Student: The target is a nuclear transport factor 2 family protein from Pseudomonadota.

Target sequence: MTDLIKADFGIRQCHARFADAVWRQDAASFAGCFAEHGEWKIAGMHFAGRGKIEEAFGQLVGRCTRVHLVTGLPMLAVEGVEVLGRSSMTEFAWMPDGTQAISIGMYHDRYVEEAGQWLFRERFWSFKYRGPIDLSAELAPTPDYGVFPERPAPDEQTYVRKA

Starting minibinder: SEALEFQRVVLENRAKSGAKVMRSKLEAAIEDGDDVEEVYEEAKEILEDGLEGEKEMFEALADVSDDDIEEIDEEMLEELEERLEEVLEEVT

This is the structural model for those sequences.
């Protein structure tokens, strides 16, 4: 039977990697959160396998100038050698033409362990809201923090109001 | 289909968000004494291009007919234009 405590840790890391890849718009890292034959089901579309997922991510997210995710903690249940999850997610997106969107919904997930890593075998997005939001204040510059666990330079300020 | 319903939701958001972008640009133009009609036409073109980009994304990714996608796009383009005209009338 799956050790849920160890699986929970690996699954939380998977969710963290997913959100970080989205923020950095890193398609390869995003696809790497999925099992080799993992599936991403969103908006009536279905992408199977890392290659398709990577390509789809590039097209879906590559049109945004910035994306920010707020992820809920997943509720988990063991199902044989896999784990099932449900979590909320909110996405803020900014477009080059100045338009914005907030998306709110729920993910229903299956997780599997491959080569010592917990990965998404399936992510199923249940859409609840997509609409405008007022984030008209000027965004702070987004420094390149690098691939985790890289970190800001020791002398970097924590708040920079103007670039 | 589910993909077409999602496309409609996405494009409706673009129309609503686009109207907010236009209002902000026109109010700034009025405040600054800029040519309001020139600002309107430039912003309108950019916003319409953005809506076309969403259509192109759905064409590339969704397993639905191009005719159905085009129909929704035409409807949403008309909605965007209506909203932009309303904004222009309200601020001028």
């Amino acid at each position: 039977m799956t050790d849920l405590i160890k699986a929970d840790f690996g699954i939380r890391q998977c969710h963290a990697r997913f959100a970080d890849a989205v923020w950095r718009q890193d398609a390869a890292s995003f696809a790497g959160c999925f099992a080799e034959h993992g599936e991403w089901k969103i908006a009536g579309m279905h992408f199977a396998g890392r290659g398709k997922i990577e390509e789809a991510f590039g097209q879906l997210v590559g049109r945004c100038t910035r994306v920010h995710l707020v992820t809920g903690l997943p509720m988990l249940a063991v199902e044989g050698v896999e784990v099932l999850g449900r979590s909320s997610m909110t996405e803020f997106a900014w477009m080059p033409d100045g338009t914005q969107a907030i998306s709110i919904g729920m993910y229903h997930d299956r997780y599997v362990e491959e080569a010592g890593q917990w990965l998404f075998r399936e992510r199923f997005w249940s859409f609840k809201y997509r609409g405008p939001i007022d984030l008209s204040a000027e965004l702070a510059p987004t420094p390149d923090y690098g691939v985790f666990p890289e970190r800001p330079a020791p002398d970097e300020q924590t708040y920079v109001r103007k670039a | 289909s589910e993909a077409l319903e999602f496309q409609r939701v996405v494009l409706e958001n673009r129309a609503k968000s686009g109207a907010k972008v236009m209002r902000s640009k026109l109010e700034a133009a009025i405040e600054d004494g800029d040519d309001v009609e020139e600002v309107y036409e430039e912003a309108k073109e950019i916003l319409e291009d953005g809506l076309e980009g969403e259509k192109e994304m759905f064409e590339a990714l969704a397993d639905v007919s191009d005719d159905d996608i085009e129909e929704i796009d035409e409807e949403m383009l008309e909605e965007l234009e209506e909203r932009l005209e309303e904004v222009l009338e309200e601020v001028t």

All structures and binding outcomes here are computed, not measured.

In the first trial, the binder's Leu61, in helix 2, starts out against the target's Met45, Phe47, Ala56, Gln59 and Leu60. Does Leu61→Trp make a better binder?

Tutor: No, the two are predicted to be about on par. Tryptophan reaches the target's Lys52 and Glu55 and hydrogen-bonds to Gln59, but leaves Leu60. The gains and loss may cancel, and leucine stays.

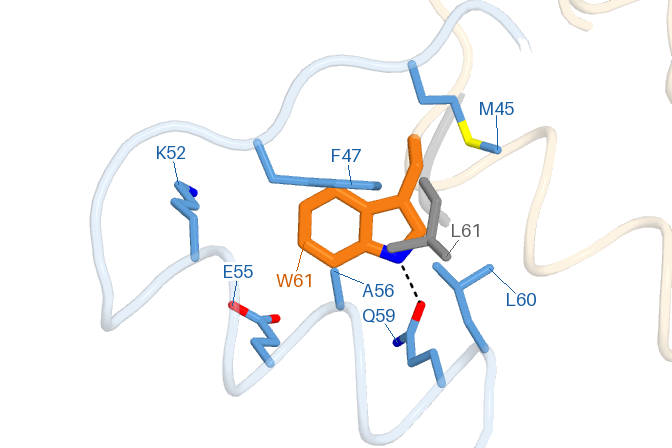
Leu61→Trp, with the old side chain gray, the new one orange and target residues, including Met45, Phe47 and Gln59, blue. Only one of the repeated predictions is pictured each time, with dashes for its possible hydrogen bonds; only those that persist from model to model count as bonds in the text.

Student: The binder's Leu47, in helix 2, touches the target's Asp97, and Ala62, in a binder loop, touches the target's Met45. Does Leu47→Ile + Ala62→Met help or hurt?

Tutor: It is predicted to hurt. Ile47 only grazes Asp97, while Met62 finds no partner beyond Met45. The diminished Asp97 contact may be responsible, though the substitutions cannot be separated.

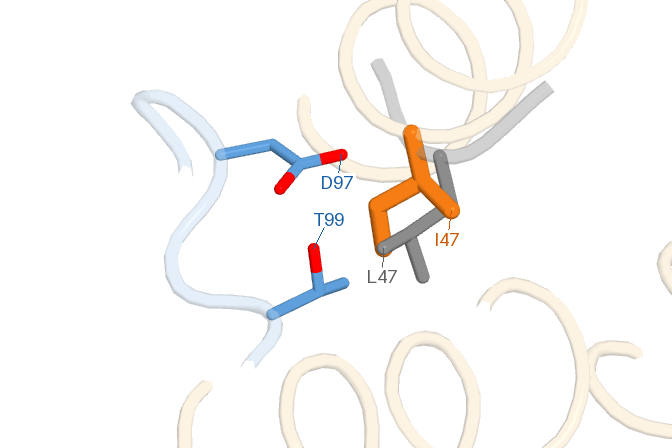
Leu47→Ile beside the target's Asp97 and Thr99.

Student: In binder helix 1, Ala3 rests on the target's Gly44, and Val21 on its Gly98 and Thr99. Does Ala3→Leu + Val21→Ala weaken the interaction?

Tutor: Yes, the modelled interaction is much weaker. Leu3 shifts to the target's Met45, and Ala21 scarcely reaches Gly98. Disturbing two distant points together may spoil the seating of the helix.

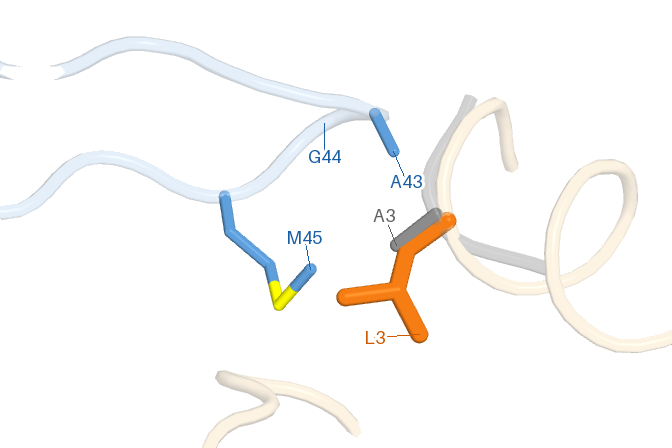
Ala3→Leu near the target's Ala43, Gly44 and Met45.

Student: Back at the binder's Leu47 and Ala62, which meet the target's Asp97 and Met45, how does Leu47→Arg + Ala62→Lys bind compared with the best design so far?

Tutor: It is expected to bind far more weakly. Neither new side chain holds a lasting contact, and the binder's Val21 loses the target's Thr99. Placing a positive charge near Asp97 does not guarantee a salt bridge, and the lost packing probably outweighs the contacts gained elsewhere.

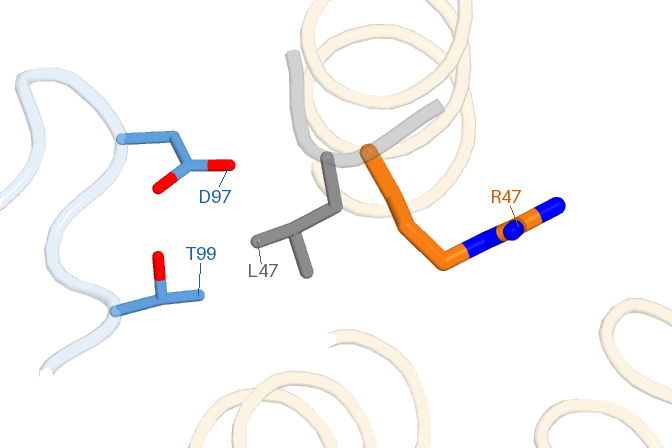
Leu47→Arg with the target's Asp97 and Thr99.

Student: In binder helix 1, Phe6 lies against the target's Ala43 and Phe127, while Lys20 brushes its Pro132. What should Phe6→Leu + Lys20→Leu do to complex formation?

Tutor: Complex formation is predicted to be disfavoured. Leu6 keeps the same partners, and Leu20 has no stable one. Leucine may fit Phe127 less well than an aromatic ring does, but losing the lysine could also matter.

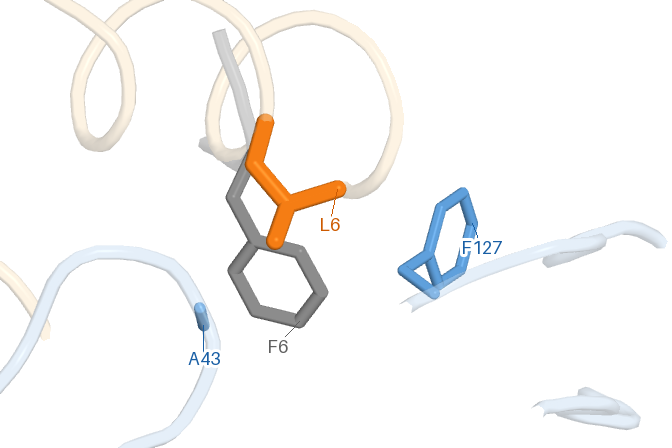
Phe6→Leu against the target's Ala43 and Phe127.

Student: The binder's Ser17, in helix 1, touches the target's Thr99 and hydrogen-bonds to its Gln100 backbone, a turn from where Lys20 grazes the target's Pro132. Is Ser17→Pro + Lys20→Met a better binder?

Tutor: No, it is predicted to be poorer. Pro17 meets Thr99 and Pro132, and Met20 reaches the target's Asp134, but the binder's positions 13 and 17 both lose their bonds to Gln100. Proline lacks a hydroxyl and tends to distort helices, which could explain this.

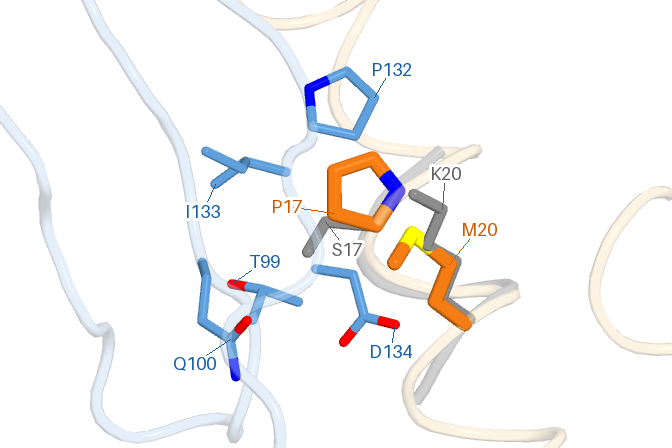
Ser17→Pro + Lys20→Met near the target's Thr99, Gln100, Pro132 and Asp134.

Student: Does Phe6→Lys + Leu47→Met help or hurt? The binder's Phe6 normally touches the target's Ala43 and Phe127, and Leu47 the target's Asp97.

Tutor: It hurts predicted binding greatly. The binder cannot be placed reliably on the target, so no contacts are available to explain it. A charge on the nonpolar patch under position 6 is one plausible cause.

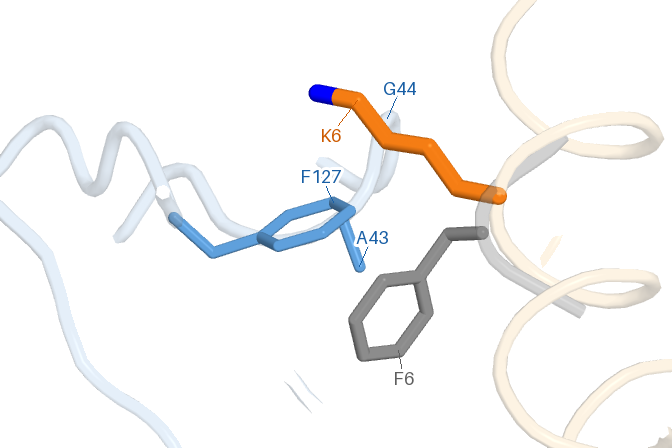
Phe6→Lys with the target's Ala43, Gly44 and Phe127.

Student: The binder's Gly18, in helix 1, only just reaches the target's Thr99. Does Gly18→Met weaken the interaction?

Tutor: Yes, the computed interaction weakens sharply. Methionine settles against Thr99, but the binder's Asn13 switches its hydrogen bond from the target's Gln100 backbone to that of Arg130, and the binder's Val9 loses Arg130. There seems to be too little room for a long side chain without shifting the helix.

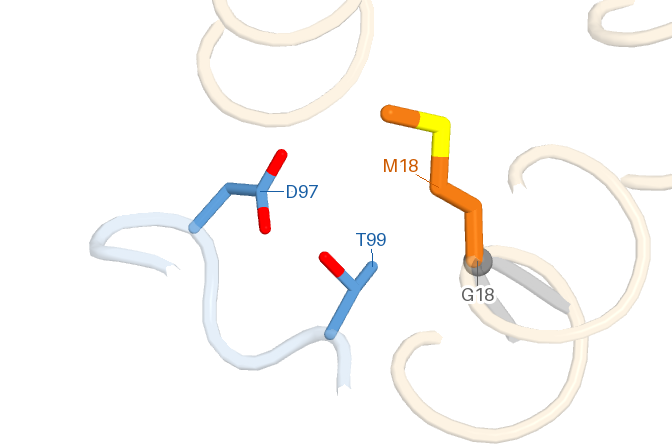
Gly18→Met beside the target's Asp97 and Thr99.

Student: The binder's Ala3 sits on the target's Gly44, and Glu56, in binder helix 2, forms a salt bridge with the target's Arg63. How does Ala3→Gly + Glu56→Leu compare with the best design so far?

Tutor: It is predicted to bind more weakly. Gly3 merely skims the target's Ala43 and Gly44, and Leu56 gives up the salt bridge with nothing in return. Either loss could account for the result.

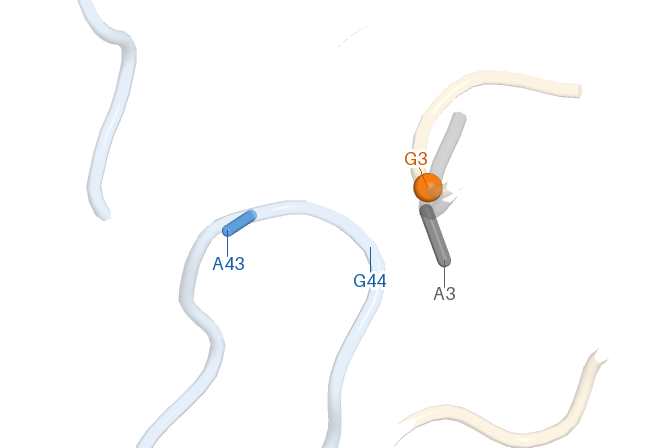
Ala3→Gly next to the target's Ala43 and Gly44.

Student: What should Phe6→Asn alone do to complex formation, taking the binder's ring off the target's Ala43 and Phe127?

Tutor: Complex formation is predicted to be less favourable. Asn6 retains Ala43 but loses Phe127. This trial isolates position 6, and suggests that a small polar side chain cannot replace the ring on this nonpolar surface.

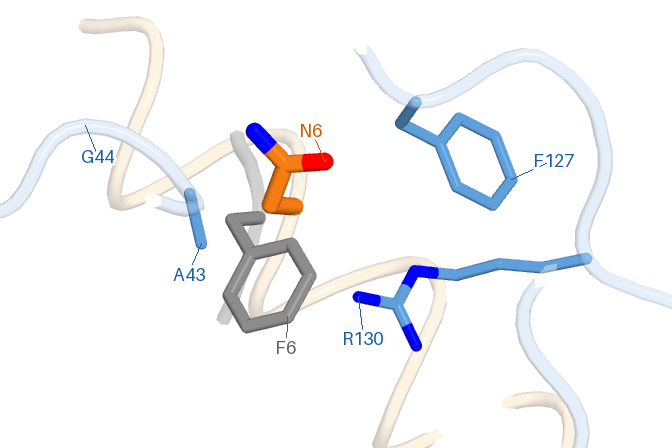
Phe6→Asn among the target's Ala43, Gly44, Phe127 and Arg130.

Student: In binder helix 1, Asn13 and Ser17 both hydrogen-bond to the target's Gln100 backbone, and touch its Gly131 and Thr99 respectively. Does Asn13→Asp + Ser17→Trp give a better binder?

Tutor: No, a far poorer one is predicted. Trp17 spreads over the target's Thr99, Gln100 and Pro132 to Asp134, and bonds to its Gly98 backbone. Yet Asp13 hardly engages, and the Gln100 hydrogen bonds disappear. The bulky ring may displace the helix, or the new charge may be poorly accommodated.

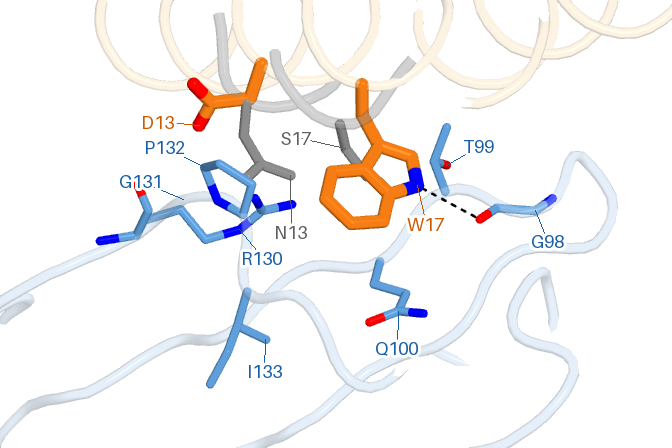
Asn13→Asp + Ser17→Trp with the target's Gly98 to Gln100 and Arg130 to Ile133.

Student: Does Phe6→Arg + Asn13→Ile weaken the interaction? It replaces the binder's ring on the target's Ala43 and Phe127, and its amide at the target's Gln100 and Gly131.

Tutor: Yes, by a large predicted margin. Arg6 keeps only Ala43, while Ile13 touches the target's Arg130 and Gly131 without bonding to Gln100. As in the lysine trial, a positive charge at position 6 is suspect, though neither trial isolates it.

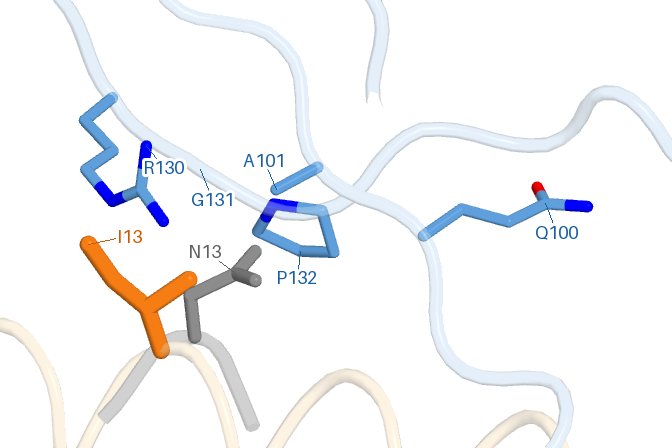
Asn13→Ile near the target's Gln100, Arg130 and Gly131.

Student: The binder's Ile46, in helix 2, leans on the target's Asp97. How does Ile46→Lys bind compared with the best design so far?

Tutor: It is expected to bind about equally well. Lysine makes only glancing contact with Asp97 and no salt bridge, so the isoleucine's packing probably contributes little. The starting design remains the best so far.

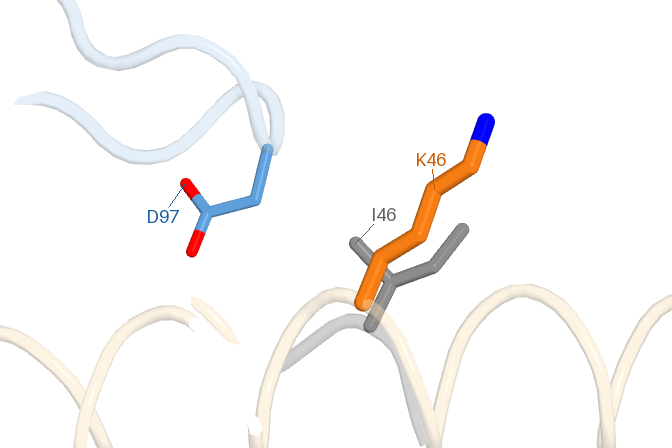
Ile46→Lys beside the target's Asp97.

Student: What should Asn13→Ser do to complex formation, given that the binder's Asn13 bonds to the target's Gln100 backbone and touches its Gly131?

Tutor: Complex formation is predicted to be favoured, and Ser13 is carried forward. It gives up the hydrogen bond but nestles against the target's Arg130 and Gly131. The binder's Val10 also gains Arg130, and its Ser17 gains the target's Pro132. A small, neutral side chain probably lets the helix settle closer.

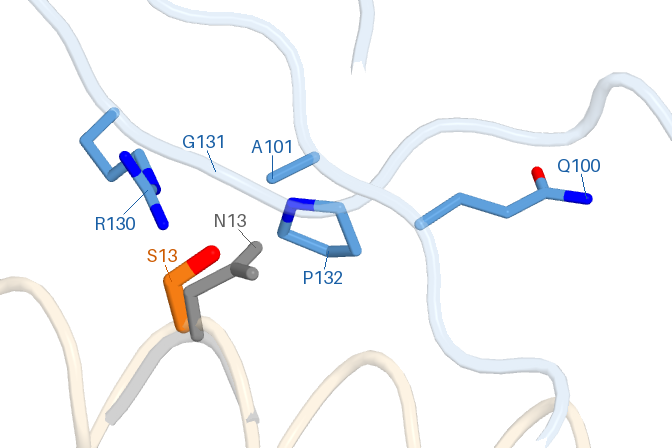
Asn13→Ser near the target's Gln100, Arg130, Gly131 and Pro132.

Student: In binder helix 2, Glu54 lightly touches the target's Arg63 and Met95, and Ala60 has no consistent partner. Does Glu54→Asp + Ala60→Asn help or hurt?

Tutor: It is predicted to help, and both substitutions join Ser13. Asp54 forms a salt bridge with Arg63, while Asn60 rests on the target's Gln59 and hydrogen-bonds to it. The binder's Arg14 also gains a bond to the target's Thr99. Better polar pairing is the likely reason, though each substitution's share is unknown.

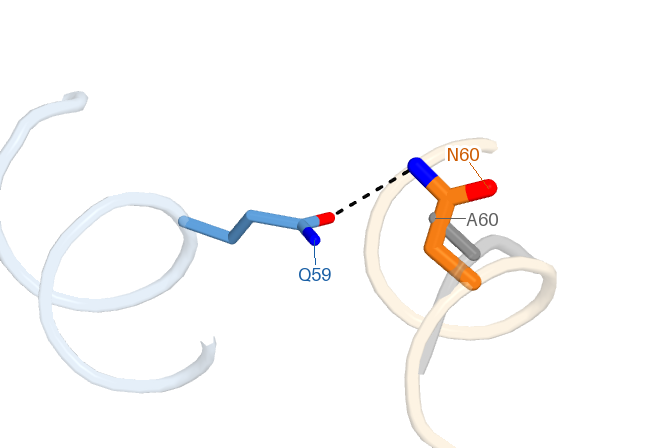
Ala60→Asn beside the target's Gln59.

Student: In binder helix 1, Val10 now touches the target's Arg130. The binder's Arg14 forms a salt bridge with the target's Asp97, bonds to its Thr99 and lies near its Arg63. Is Val10→Tyr + Arg14→His a better binder?

Tutor: Yes, it is predicted to be better, and both are kept. Tyr10 stays on Arg130 and hydrogen-bonds to Arg63. His14 bonds to Asp97 and Thr99 and lies against the latter. Relieving repulsion between Arg14 and Arg63 may repay the lost salt bridge, and tyrosine's new bond may contribute too.

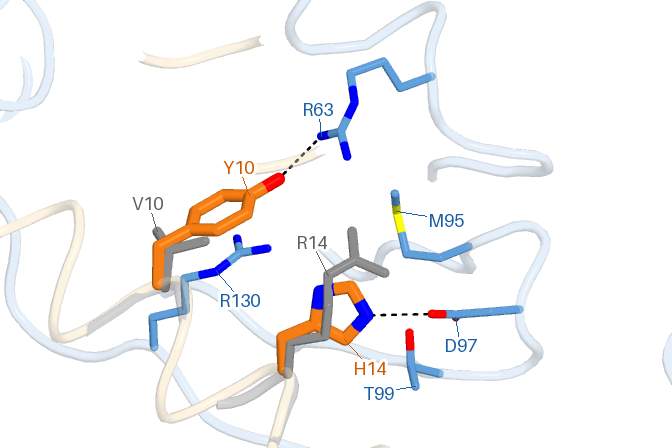
Val10→Tyr + Arg14→His among the target's Arg63, Asp97, Thr99 and Arg130.

Student: The binder's Ser65, in a loop, makes no sustained contact with the target. Does Ser65→Asp weaken the interaction?

Tutor: No, the modelled interaction is essentially unaffected. Aspartate finds no partner either, presumably because it lies outside the interface. Serine stays.

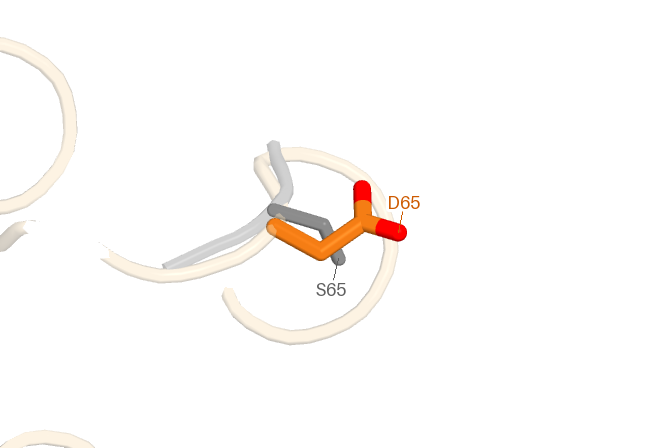
Ser65→Asp, with no target residue close enough to be drawn.

Student: Which design is best overall?

Tutor: The one carrying Val10→Tyr + Asn13→Ser + Arg14→His + Glu54→Asp + Ala60→Asn. It is predicted to bind far better than the start, and its interface is modelled with confidence.

Final sequence: SEALEFQRVYLESHAKSGAKVMRSKLEAAIEDGDDVEEVYEEAKEILEDGLEGDKEMFENLADVSDDDIEEIDEEMLEELEERLEEVLEEVT

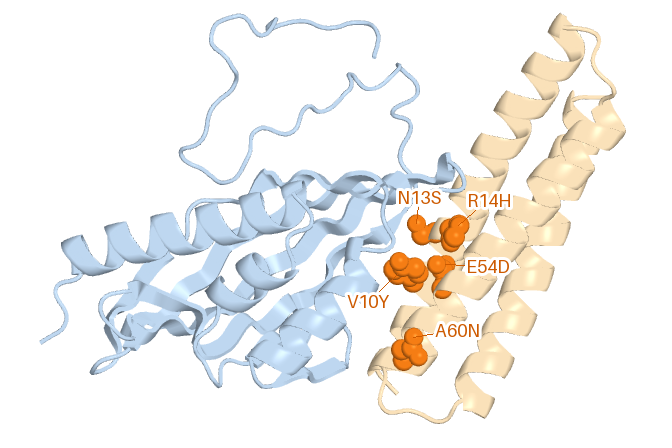
The whole final complex, with the target pale blue, the binder pale orange and side chains that differ from the start as orange spheres.

Student: What does this target want from a binder?

Tutor: Along binder helix 1, the predictions favour an aromatic ring at position 6 against the target's Ala43 and Phe127, and small residues where the fit seems tight. These are Ser13 by the target's Arg130 and Gly131, Ser17 bonding to its Gln100 backbone, and Gly18 by its Thr99. Tyr10 and His14 are favoured as a pair, offering hydrogen bonds to the target's Arg63, Asp97 and Thr99.

Along binder helix 2, they favour Asp54 and Asn60 together, facing the target's Arg63 and Gln59, and a large hydrophobic residue at position 61 over its Phe47 and Ala56, where leucine suffices. The binder's nonpolar Ala3, Val21, Leu47 and Ala62 also look worth keeping, although the evidence for them, as for Ser17, comes only from paired substitutions.

The predictions argue against a small polar residue at binder position 6 and bulk at 18. Less directly, they discourage positive charge at 6, 47 or 62, aspartate or isoleucine at 13, proline or tryptophan at 17, and an arginine close to the target's Arg63. Overall, they favour a closely seated helix with well-matched polar partners over larger side chains that simply touch more of the target.